# Mutational analysis of a nanobody against a GIY-YIG domain-containing protein

The target is a bacterial GIY-YIG domain-containing protein: MKDSASFRFSADRQKFYVYTLLSLKDLHLYTGFTTDLYRRLQEHVRGLVAATELRIPFKLVHYEYFVNETDARAREMYLKSAAGRKELQEKLNKTLRSYHNLPYNLQFSSHLSRKSTRGL

The starting binder is a 119-residue nanobody (VHH): EVQLVESGGGVVQPGGSLRLSCAASGFTFSSKAMSWVRQAPGKGPEWVSWISPSGGHTFYADSVKGRFTISRDNSKNTLYLQMNSLRPEDTALYYCATDNILLEGFESSSQGTLVTVSS

A model of the two together, with the target as the first chain:
């Protein structure tokens, strides 16, 4: 007769997530790493993450799943760099434009944009 | 089944005050972030305010900051919006909504209560 608790432990695999949040307060991205995406997102929503509590509220706009922690950590580091942020901006172009073009709310910061930027 | 029922709308003069309430049932209210949204005649919806599940964090549109206060009473499953120093441009249908970080928009919303600010 199989032990249910033992079976679950032997079948479970550690999962690694690199996720990207969009702050609806400042319209900038946040990248994080977690082994439990749902729990971590709830922590952000509840204001329990110091790095993001002053930037609430957020929307999840992208995540990547990895089977290997070192690969996930390397990806997190890259996406936090200037090159990685540019990659995300290009990948998520339609998503980010939909939030920047909210027709009824002009709360996002009025930062100066260069000639190549047309929003905000 | 999720139900959000708002009340407290009406007609007020400029400079007046109103308090909106949103009674929630059919879900664990204390686990959800909540928002107030308004839609003025002939315009798209505007995100007015947001509050975290515990009530510890809030957000306001620049157009209402300093005049409106969002709050919640998790023991009564009720969301509030205190609206002070009302202006004619605050005239709109106001509704409450549950937020879900996984969804682009809102998860559930009420039908709305009309607020009219005019002399």
């Amino acid at each position: 007769m199989k032990d249910s608790a033992s079976f679950r432990f032997s079948a479970d695999r550690q999962k690694f997530y690199v996720y990207t949040l969009l702050s609806l307060k400042d319209l900038h991205l946040y990248t994080g790493f977690t082994t439990d995406l749902y729990r971590r997102l709830q922590e952000h929503v509840r204001g329990l993450v110091a790095a993001t509590e002053l930037r609430i509220p957020f929307k999840l706009v992208h995540y990547e799943y990895f089977v290997n922690e070192t690969d996930a950590r390397a990806r997190e580091m890259y996406l936090k760099s200037a090159a990685g942020r540019k990659e995300l901006q290009e990948k998520l172009n339609k998503t980010l434009r939909s939030y920047h073009n909210l027709p009824y709310n002009l709360q996002f910061s009025s930062h100066l944009s260069r000639k190549s930027t047309r929003g905000l | 089944e999720v139900q959000l029922v708002e009340s407290g709308g009406g007609v007020v003069q400029p400079g007046g005050s109103l308090r909106l309430s949103c009674a929630a049932s059919g879900f664990t209210f204390s686990s959800k972030a909540m928002s107030w949204v308004r839609q003025a005649p002939g315009k798209g919806p505007e995100w007015v305010s947001w509050i975290s599940p515990s009530g510890g964090h809030t957000f306001y549109a620049d157009s209402v900051k300093g005049r409106f206060t969002i709050s919640r009473d998790n023991s009564k499953n009720t969301l509030y919006l205190q609206m002070n120093s009302l202006r004619p441009e605050d005239t709109a249908l106001y509704y409450c909504a549950t937020d879900n970080i996984l969804l682009e928009g809102f998860e559930s919303s009420s039908q709305g209560t009309l607020v009219t600010v005019s002399s």

The site centres on a target strand running from Phe58 to Leu60, with the preceding loop residues Ile56 and Pro57 and a helix bearing Leu41, Val45 and Arg46. It extends to target Leu24, Lys25, Tyr99 and Tyr104. Numbering is sequential along each chain and follows no antibody scheme.

All structures, and all effects on binding, are computational estimates rather than measurements. Each variant mutates the binder and is compared with the baseline, the best design up to that point.

## Ile101Val and Glu104Gly

Binder Ile101 packs against target Leu41, Val45, Phe58 and Lys59 and pairs its backbone with Leu60, while binder Glu104 makes a backbone hydrogen bond to target Tyr99. Predicted affinity after Ile101Val and Glu104Gly stands far below that of the baseline. No reliable pose emerges. Reduced packing or a more flexible loop could be responsible.

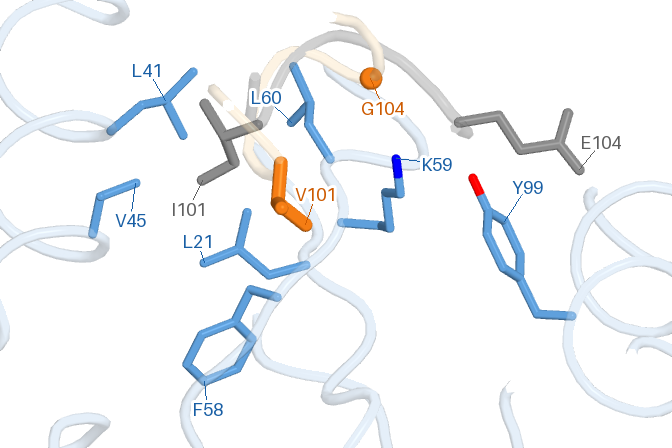
Ile101Val and Glu104Gly near target Leu41, Val45 and Tyr99, with old side chains gray, new ones orange and target residues blue. Each close-up shows one of several predicted models, with close polar atoms joined by dashes; the text follows the consensus of the predictions, so the two can differ.

## Trp50Met

Binder Trp50 rests against target Ile56 and Pro57. As long as Trp50Met is included, the binder is expected to underperform the baseline by a wide margin. Its placement becomes uncertain, perhaps because flexible methionine cannot reproduce the broad, rigid face of an indole.

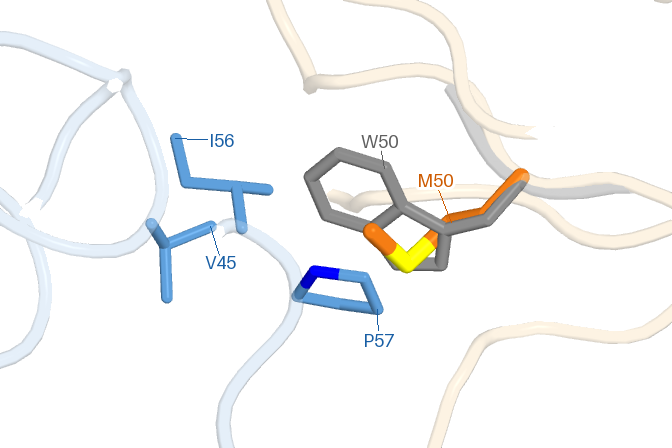
Trp50Met, overlaid on the earlier pose, with target Val45, Ile56 and Pro57.

## Ser52Lys and Glu104Arg

Binder Ser52 grazes target Val45, and the backbone of binder Glu104 bonds to target Tyr99. Adding Ser52Lys and Glu104Arg should make binding weaker. The new contacts cannot be assigned, but two long cationic side chains may be unwelcome near target Arg46 and Lys59.

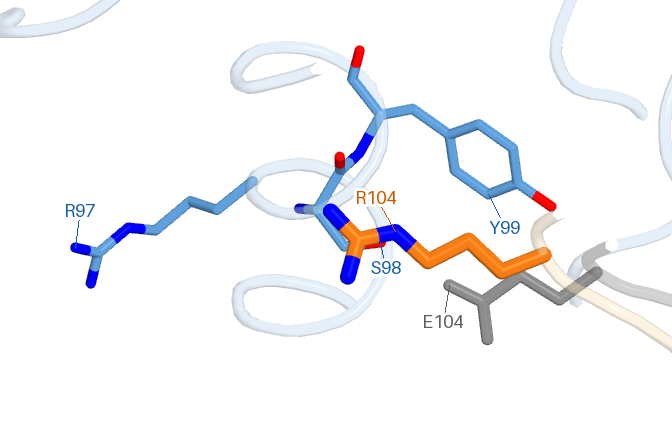
Glu104Arg, overlaid on the earlier pose, with target Arg97, Ser98 and Tyr99.

## Phe59Arg

Binder Phe59 lies against target Lys25 and Pro57. In the prediction, the Phe59Arg variant's engagement with the target fades sharply. It has no dependable pose, plausibly because arginine removes a nonpolar ring and brings positive charge close to a lysine.

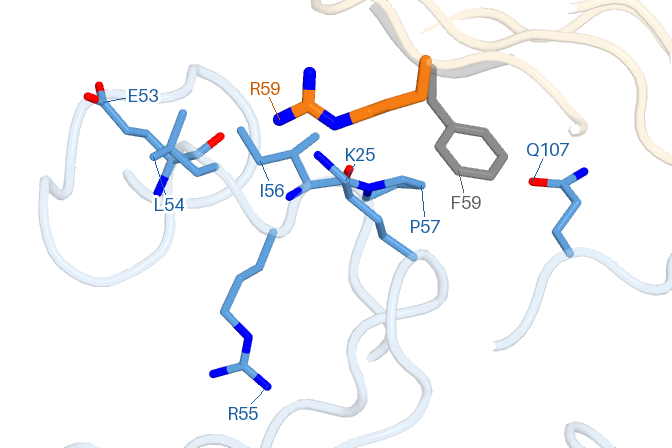
Phe59Arg, overlaid on the earlier pose, with target Lys25, Ile56 and Pro57.

## Ser52Asp and Phe59Leu

This pair replaces the serine beside target Val45 and the ring on target Lys25 and Pro57. Ser52Asp and Phe59Leu are predicted to render the binder far less potent at binding than the baseline. The complex is poorly defined, and either the added charge or the smaller hydrophobic surface could account for the loss.

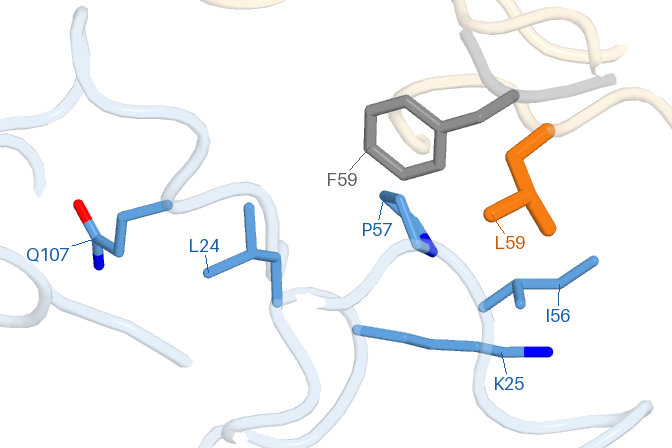
Phe59Leu with target Leu24, Lys25, Ile56 and Pro57.

## Leu102Ile

Binder Leu102 makes only glancing contact with target Leu41 and Leu60. Within the binder, the Leu102Ile change greatly decreases computed affinity. No clear pose results, and such light contacts do not explain the loss. Branching nearer the backbone may disturb the loop's shape.

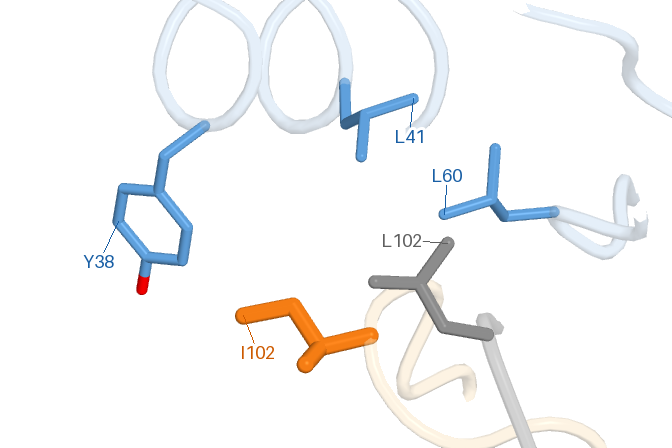
Leu102Ile with target Tyr38, Leu41 and Leu60.

## His57Leu

Binder His57 sits against target Gly47, Glu53 and Ile56. Modelled affinity after His57Leu stands far below that of the baseline. The variant cannot be placed reliably. This partly polar patch probably suits a flat ring capable of hydrogen bonding better than a branched hydrocarbon.

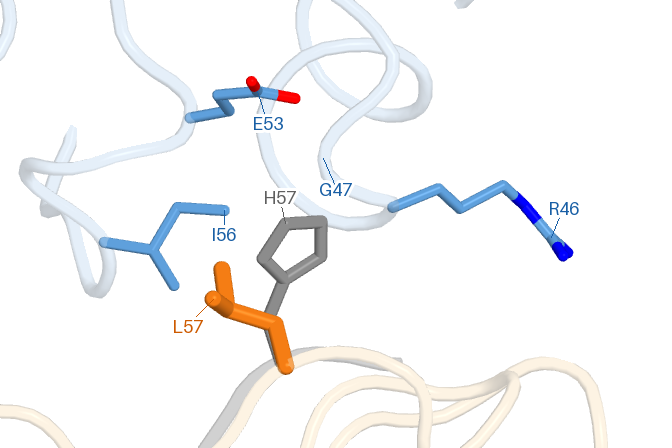
His57Leu, overlaid on the earlier pose, with target Gly47, Glu53 and Ile56.

## Ile101Trp and Leu103Thr

Binder Ile101 fits between the target's helix and strand, and binder Leu103 bonds through its backbone to target Lys59. With Ile101Trp and Leu103Thr included, the binder is expected to fall well short of the baseline. The binding geometry is unresolved. Tryptophan may crowd the site, while threonine could alter the loop's conformation.

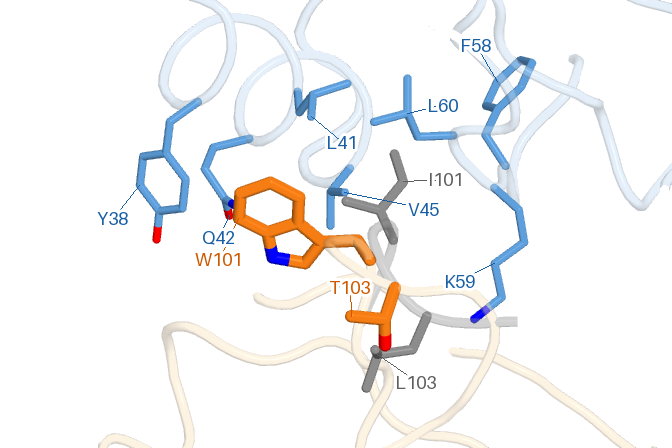
Ile101Trp and Leu103Thr, overlaid on the earlier pose, with target Leu41, Val45 and Lys59.

## Ile101Trp

Here only the isoleucine contacting target Leu41, Val45, Phe58 and Lys59 is replaced. Adding Ile101Trp is predicted to make binding much weaker. Again no trustworthy pose appears, so tryptophan is damaging even without Leu103Thr. Its bulk may prevent the close approach needed for backbone pairing with target Leu60.

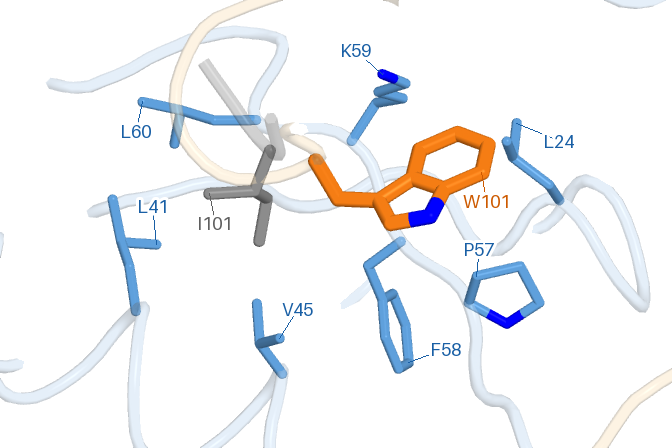
Ile101Trp, overlaid on the earlier pose, with target Leu41, Val45, Phe58 and Leu60.

## Glu104Pro

Binder Glu104 reaches target Tyr99 through a backbone hydrogen bond. The Glu104Pro variant's modelled engagement with the target intensifies, and it becomes the baseline. Proline loses that bond and only brushes target Lys59 and Tyr99, so contacts do not explain the gain. Its ring may hold the loop nearer the bound shape, reducing the cost of ordering it.

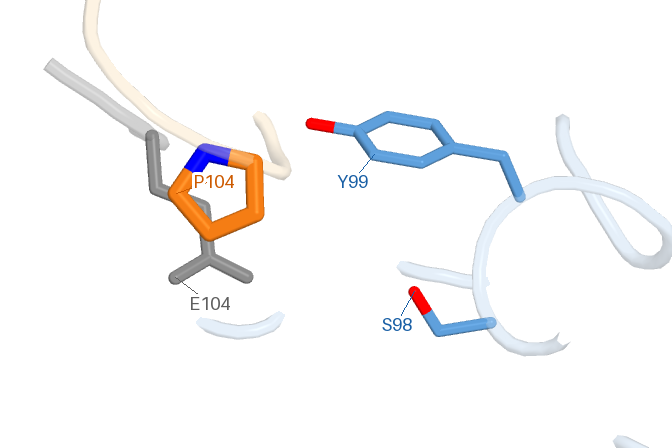
Glu104Pro with target Ser98 and Tyr99.

## Trp50Ile

Isoleucine replaces the binder tryptophan that covers target Ile56 and Pro57. Trp50Ile is predicted to leave the binder far less potent at binding than the baseline. As with methionine, the pose is indeterminate, suggesting that hydrophobicity cannot stand in for a large aromatic surface here.

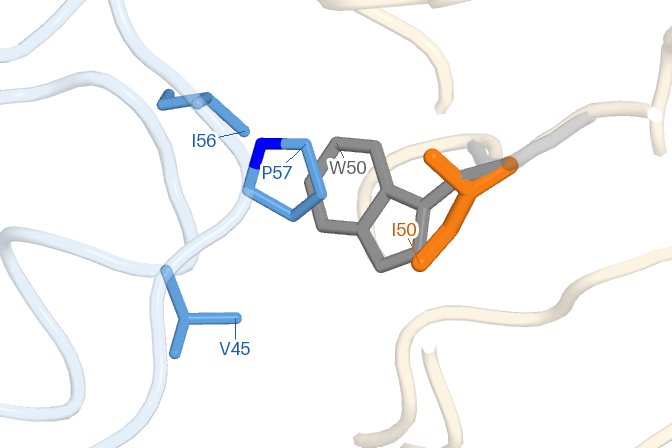
Trp50Ile, overlaid on the earlier pose, with target Val45, Ile56 and Pro57.

## Ser52Phe

Binder Ser52 lies just within reach of target Val45. The Ser52Phe change greatly decreases the binder's computed affinity. No convincing complex forms in the model, possibly because there is too little room for a phenyl ring at the end of the target helix.

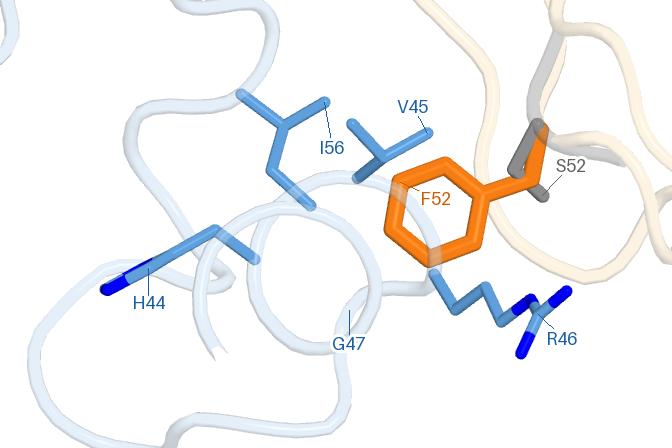
Ser52Phe, overlaid on the earlier pose, with target Val45, Arg46 and Gly47.

## Glu107Thr

Binder Glu107 has no persistent contact with the target. Predicted affinity after Glu107Thr stands far below that of the baseline. The pose becomes unreliable, and the contacts offer no explanation. An indirect effect on the binder's conformation is possible.

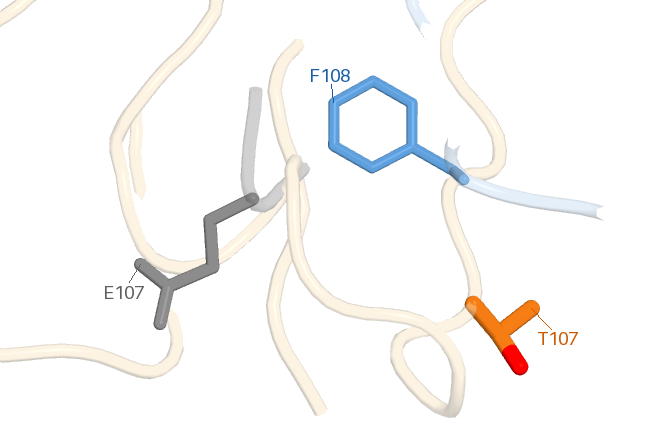
Glu107Thr, overlaid on the earlier pose, with target Phe108.

## Ser52Asn

Asparagine replaces the short binder serine that skims target Val45. As long as Ser52Asn is included, the binder is expected to outbind the baseline by a large margin, and the mutation is carried forward with Glu104Pro.

The new side chain forms a hydrogen bond to the backbone of target Val45. A compact, neutral amide seems to supply the necessary reach without phenylalanine's bulk or the charge of lysine or aspartate. Elsewhere, binder Trp47 and Phe106 gain backbone hydrogen bonds with target Pro103 and Gln107, respectively, while binder His57 loses its packing against target Gly47.

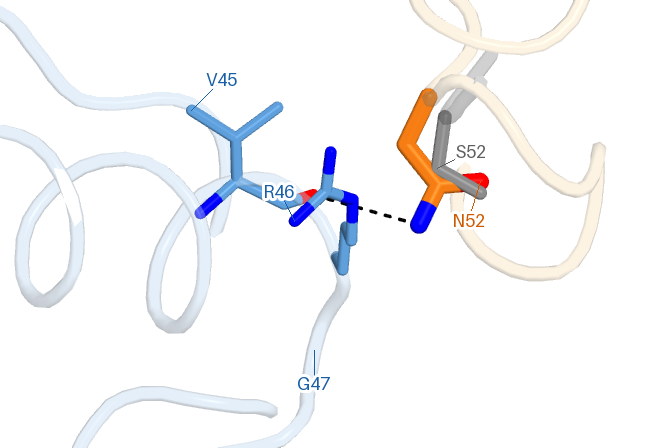
Ser52Asn with target Val45, Arg46 and Gly47.

## Gly105Pro and Ser108Tyr

Binder Gly105 makes a backbone hydrogen bond to target Lys59, whereas binder Ser108 has no stable partner. With Gly105Pro and Ser108Tyr, predicted engagement fades sharply. The binder shifts, proline only grazes target Lys59 and Tyr104, and the new tyrosine finds no lasting contact. Binder Trp47 gains packing against target Tyr104, but contacts with target Pro103 and Leu106 are lost. Proline may forbid a backbone shape open to glycine, although the two mutations are not tested separately.

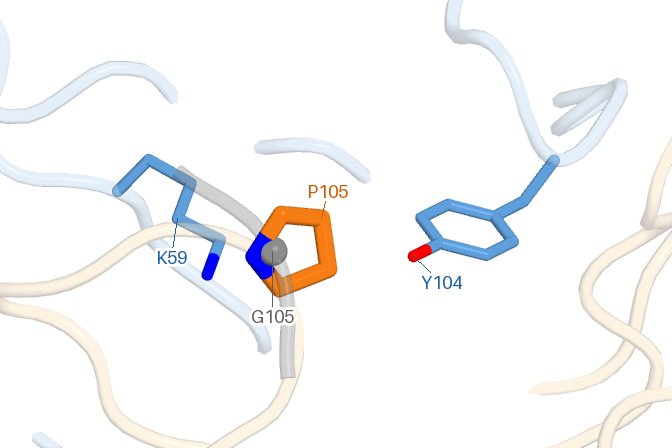
Gly105Pro with target Lys59 and Tyr104, the earlier binder overlaid on the new pose.

## Phe106Pro

Binder Phe106 packs against target Leu106 and Phe108 and pairs its backbone with target Gln107. Phe106Pro is predicted to render the binder much less potent at binding than the baseline. Proline holds no steady contact, and in the altered pose binder Trp47 loses its interactions with target Pro57, Pro103 and Leu106. The likely cause is that proline lacks both the aromatic ring and a backbone NH to donate.

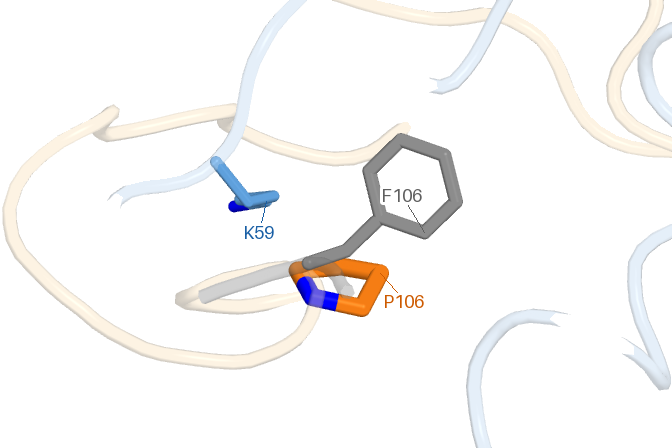
Phe106Pro with target Lys59, the earlier binder overlaid on the new pose.

## His57Thr

In the current baseline, binder His57 contacts target Glu53 and Ile56. The His57Thr change greatly decreases modelled affinity and leaves the pose in doubt. Together with His57Leu, this suggests that neither polarity nor hydrophobicity alone replaces the imidazole's reach and shape.

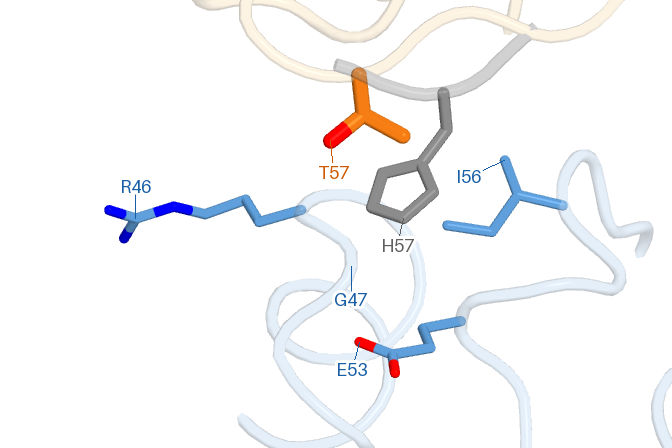
His57Thr with target Gly47, Glu53 and Ile56.

## Ser54Gly and Leu103Tyr

Binder Ser54 makes no consistent contact, and the backbone of binder Leu103 bonds to target Lys59. Predicted affinity after Ser54Gly and Leu103Tyr stands above that of the baseline, and both are retained. Glycine likewise has no steady partner, and tyrosine preserves the backbone bond. Binder Glu46 gains a hydrogen bond to target Tyr104, and binder Pro104 now packs against target Gln107. The benefit may come from small loop adjustments and cannot be assigned to either mutation.

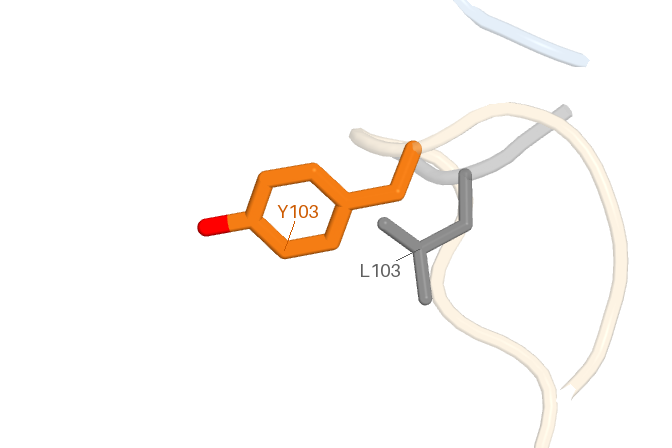
Leu103Tyr, with no target residue near enough to be drawn.

## Phe59Ala

Alanine removes the binder ring that rests on target Lys25 and Pro57. Adding Phe59Ala is expected to make binding much weaker. The remaining methyl group scarcely reaches target Ile56 and Pro57, and the pose moves. Binder Glu46 loses its packing with target Pro103 and its bond to Tyr104, and binder Trp47 leaves target Leu24. The ring therefore appears to brace neighbouring parts of the interface.

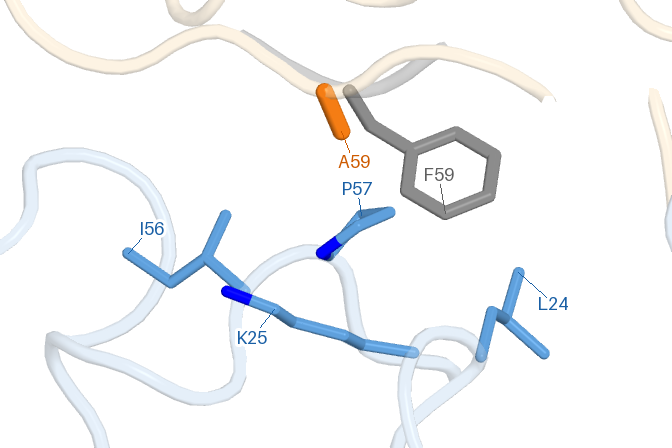
Phe59Ala with target Leu24, Lys25, Ile56 and Pro57.

## The resulting design and what the target favors

The best design combines Ser52Asn, Ser54Gly, Leu103Tyr and Glu104Pro. It is predicted to bind far better than the starting nanobody, with a confidently modelled interface.

Its sequence is: EVQLVESGGGVVQPGGSLRLSCAASGFTFSSKAMSWVRQAPGKGPEWVSWINPGGGHTFYADSVKGRFTISRDNSKNTLYLQMNSLRPEDTALYYCATDNILYPGFESSSQGTLVTVSS

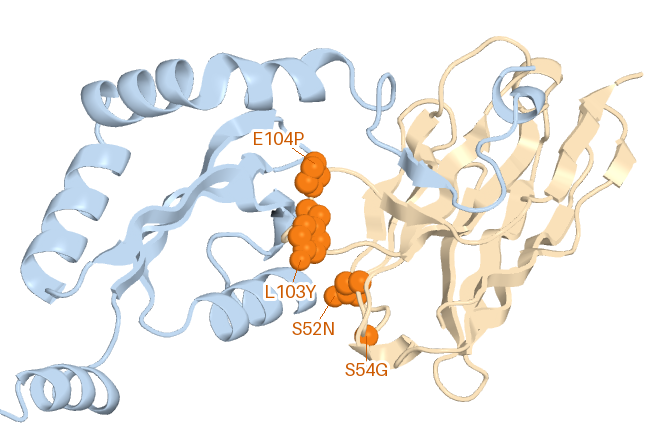
The final complex, with the target pale blue, the binder pale orange and side chains that differ from the start as orange spheres.

The predictions favor aromatic coverage of the target surface around Pro57, supplied by binder Trp47, Trp50 and Phe59. Beside this patch they favor polar groups of suitable reach. In the final model, binder Asn52 bonds to the backbone of target Val45 and Arg46, and binder His57 bonds to target Glu53 and again contacts Gly47.

The binder's long loop carries much of the remaining interface. Target Lys59 receives a salt bridge from binder Asp99 and hydrogen bonds to the backbones of binder Asn100, Tyr103 and Gly105. Within this loop the predictions favor isoleucine at 101 to fit between helix and strand, proline at 104, and phenylalanine at 106 against target Leu106. Binder Phe106 and Ser108 also pair their backbones with the target segment from Gln107 to His111. Binder Gly54 and Tyr103 are supported only as a pair.

The predictions disfavor removing the rings at binder positions 50, 57 and 59, or introducing bulky aromatics at 52 and 101. Proline's value depends on position: it helps at 104 but is disfavored at 106 and, at least alongside Ser108Tyr, at 105. They also favor leaving binder Leu102 and Glu107 alone, since a residue with little direct contact is not necessarily free to change.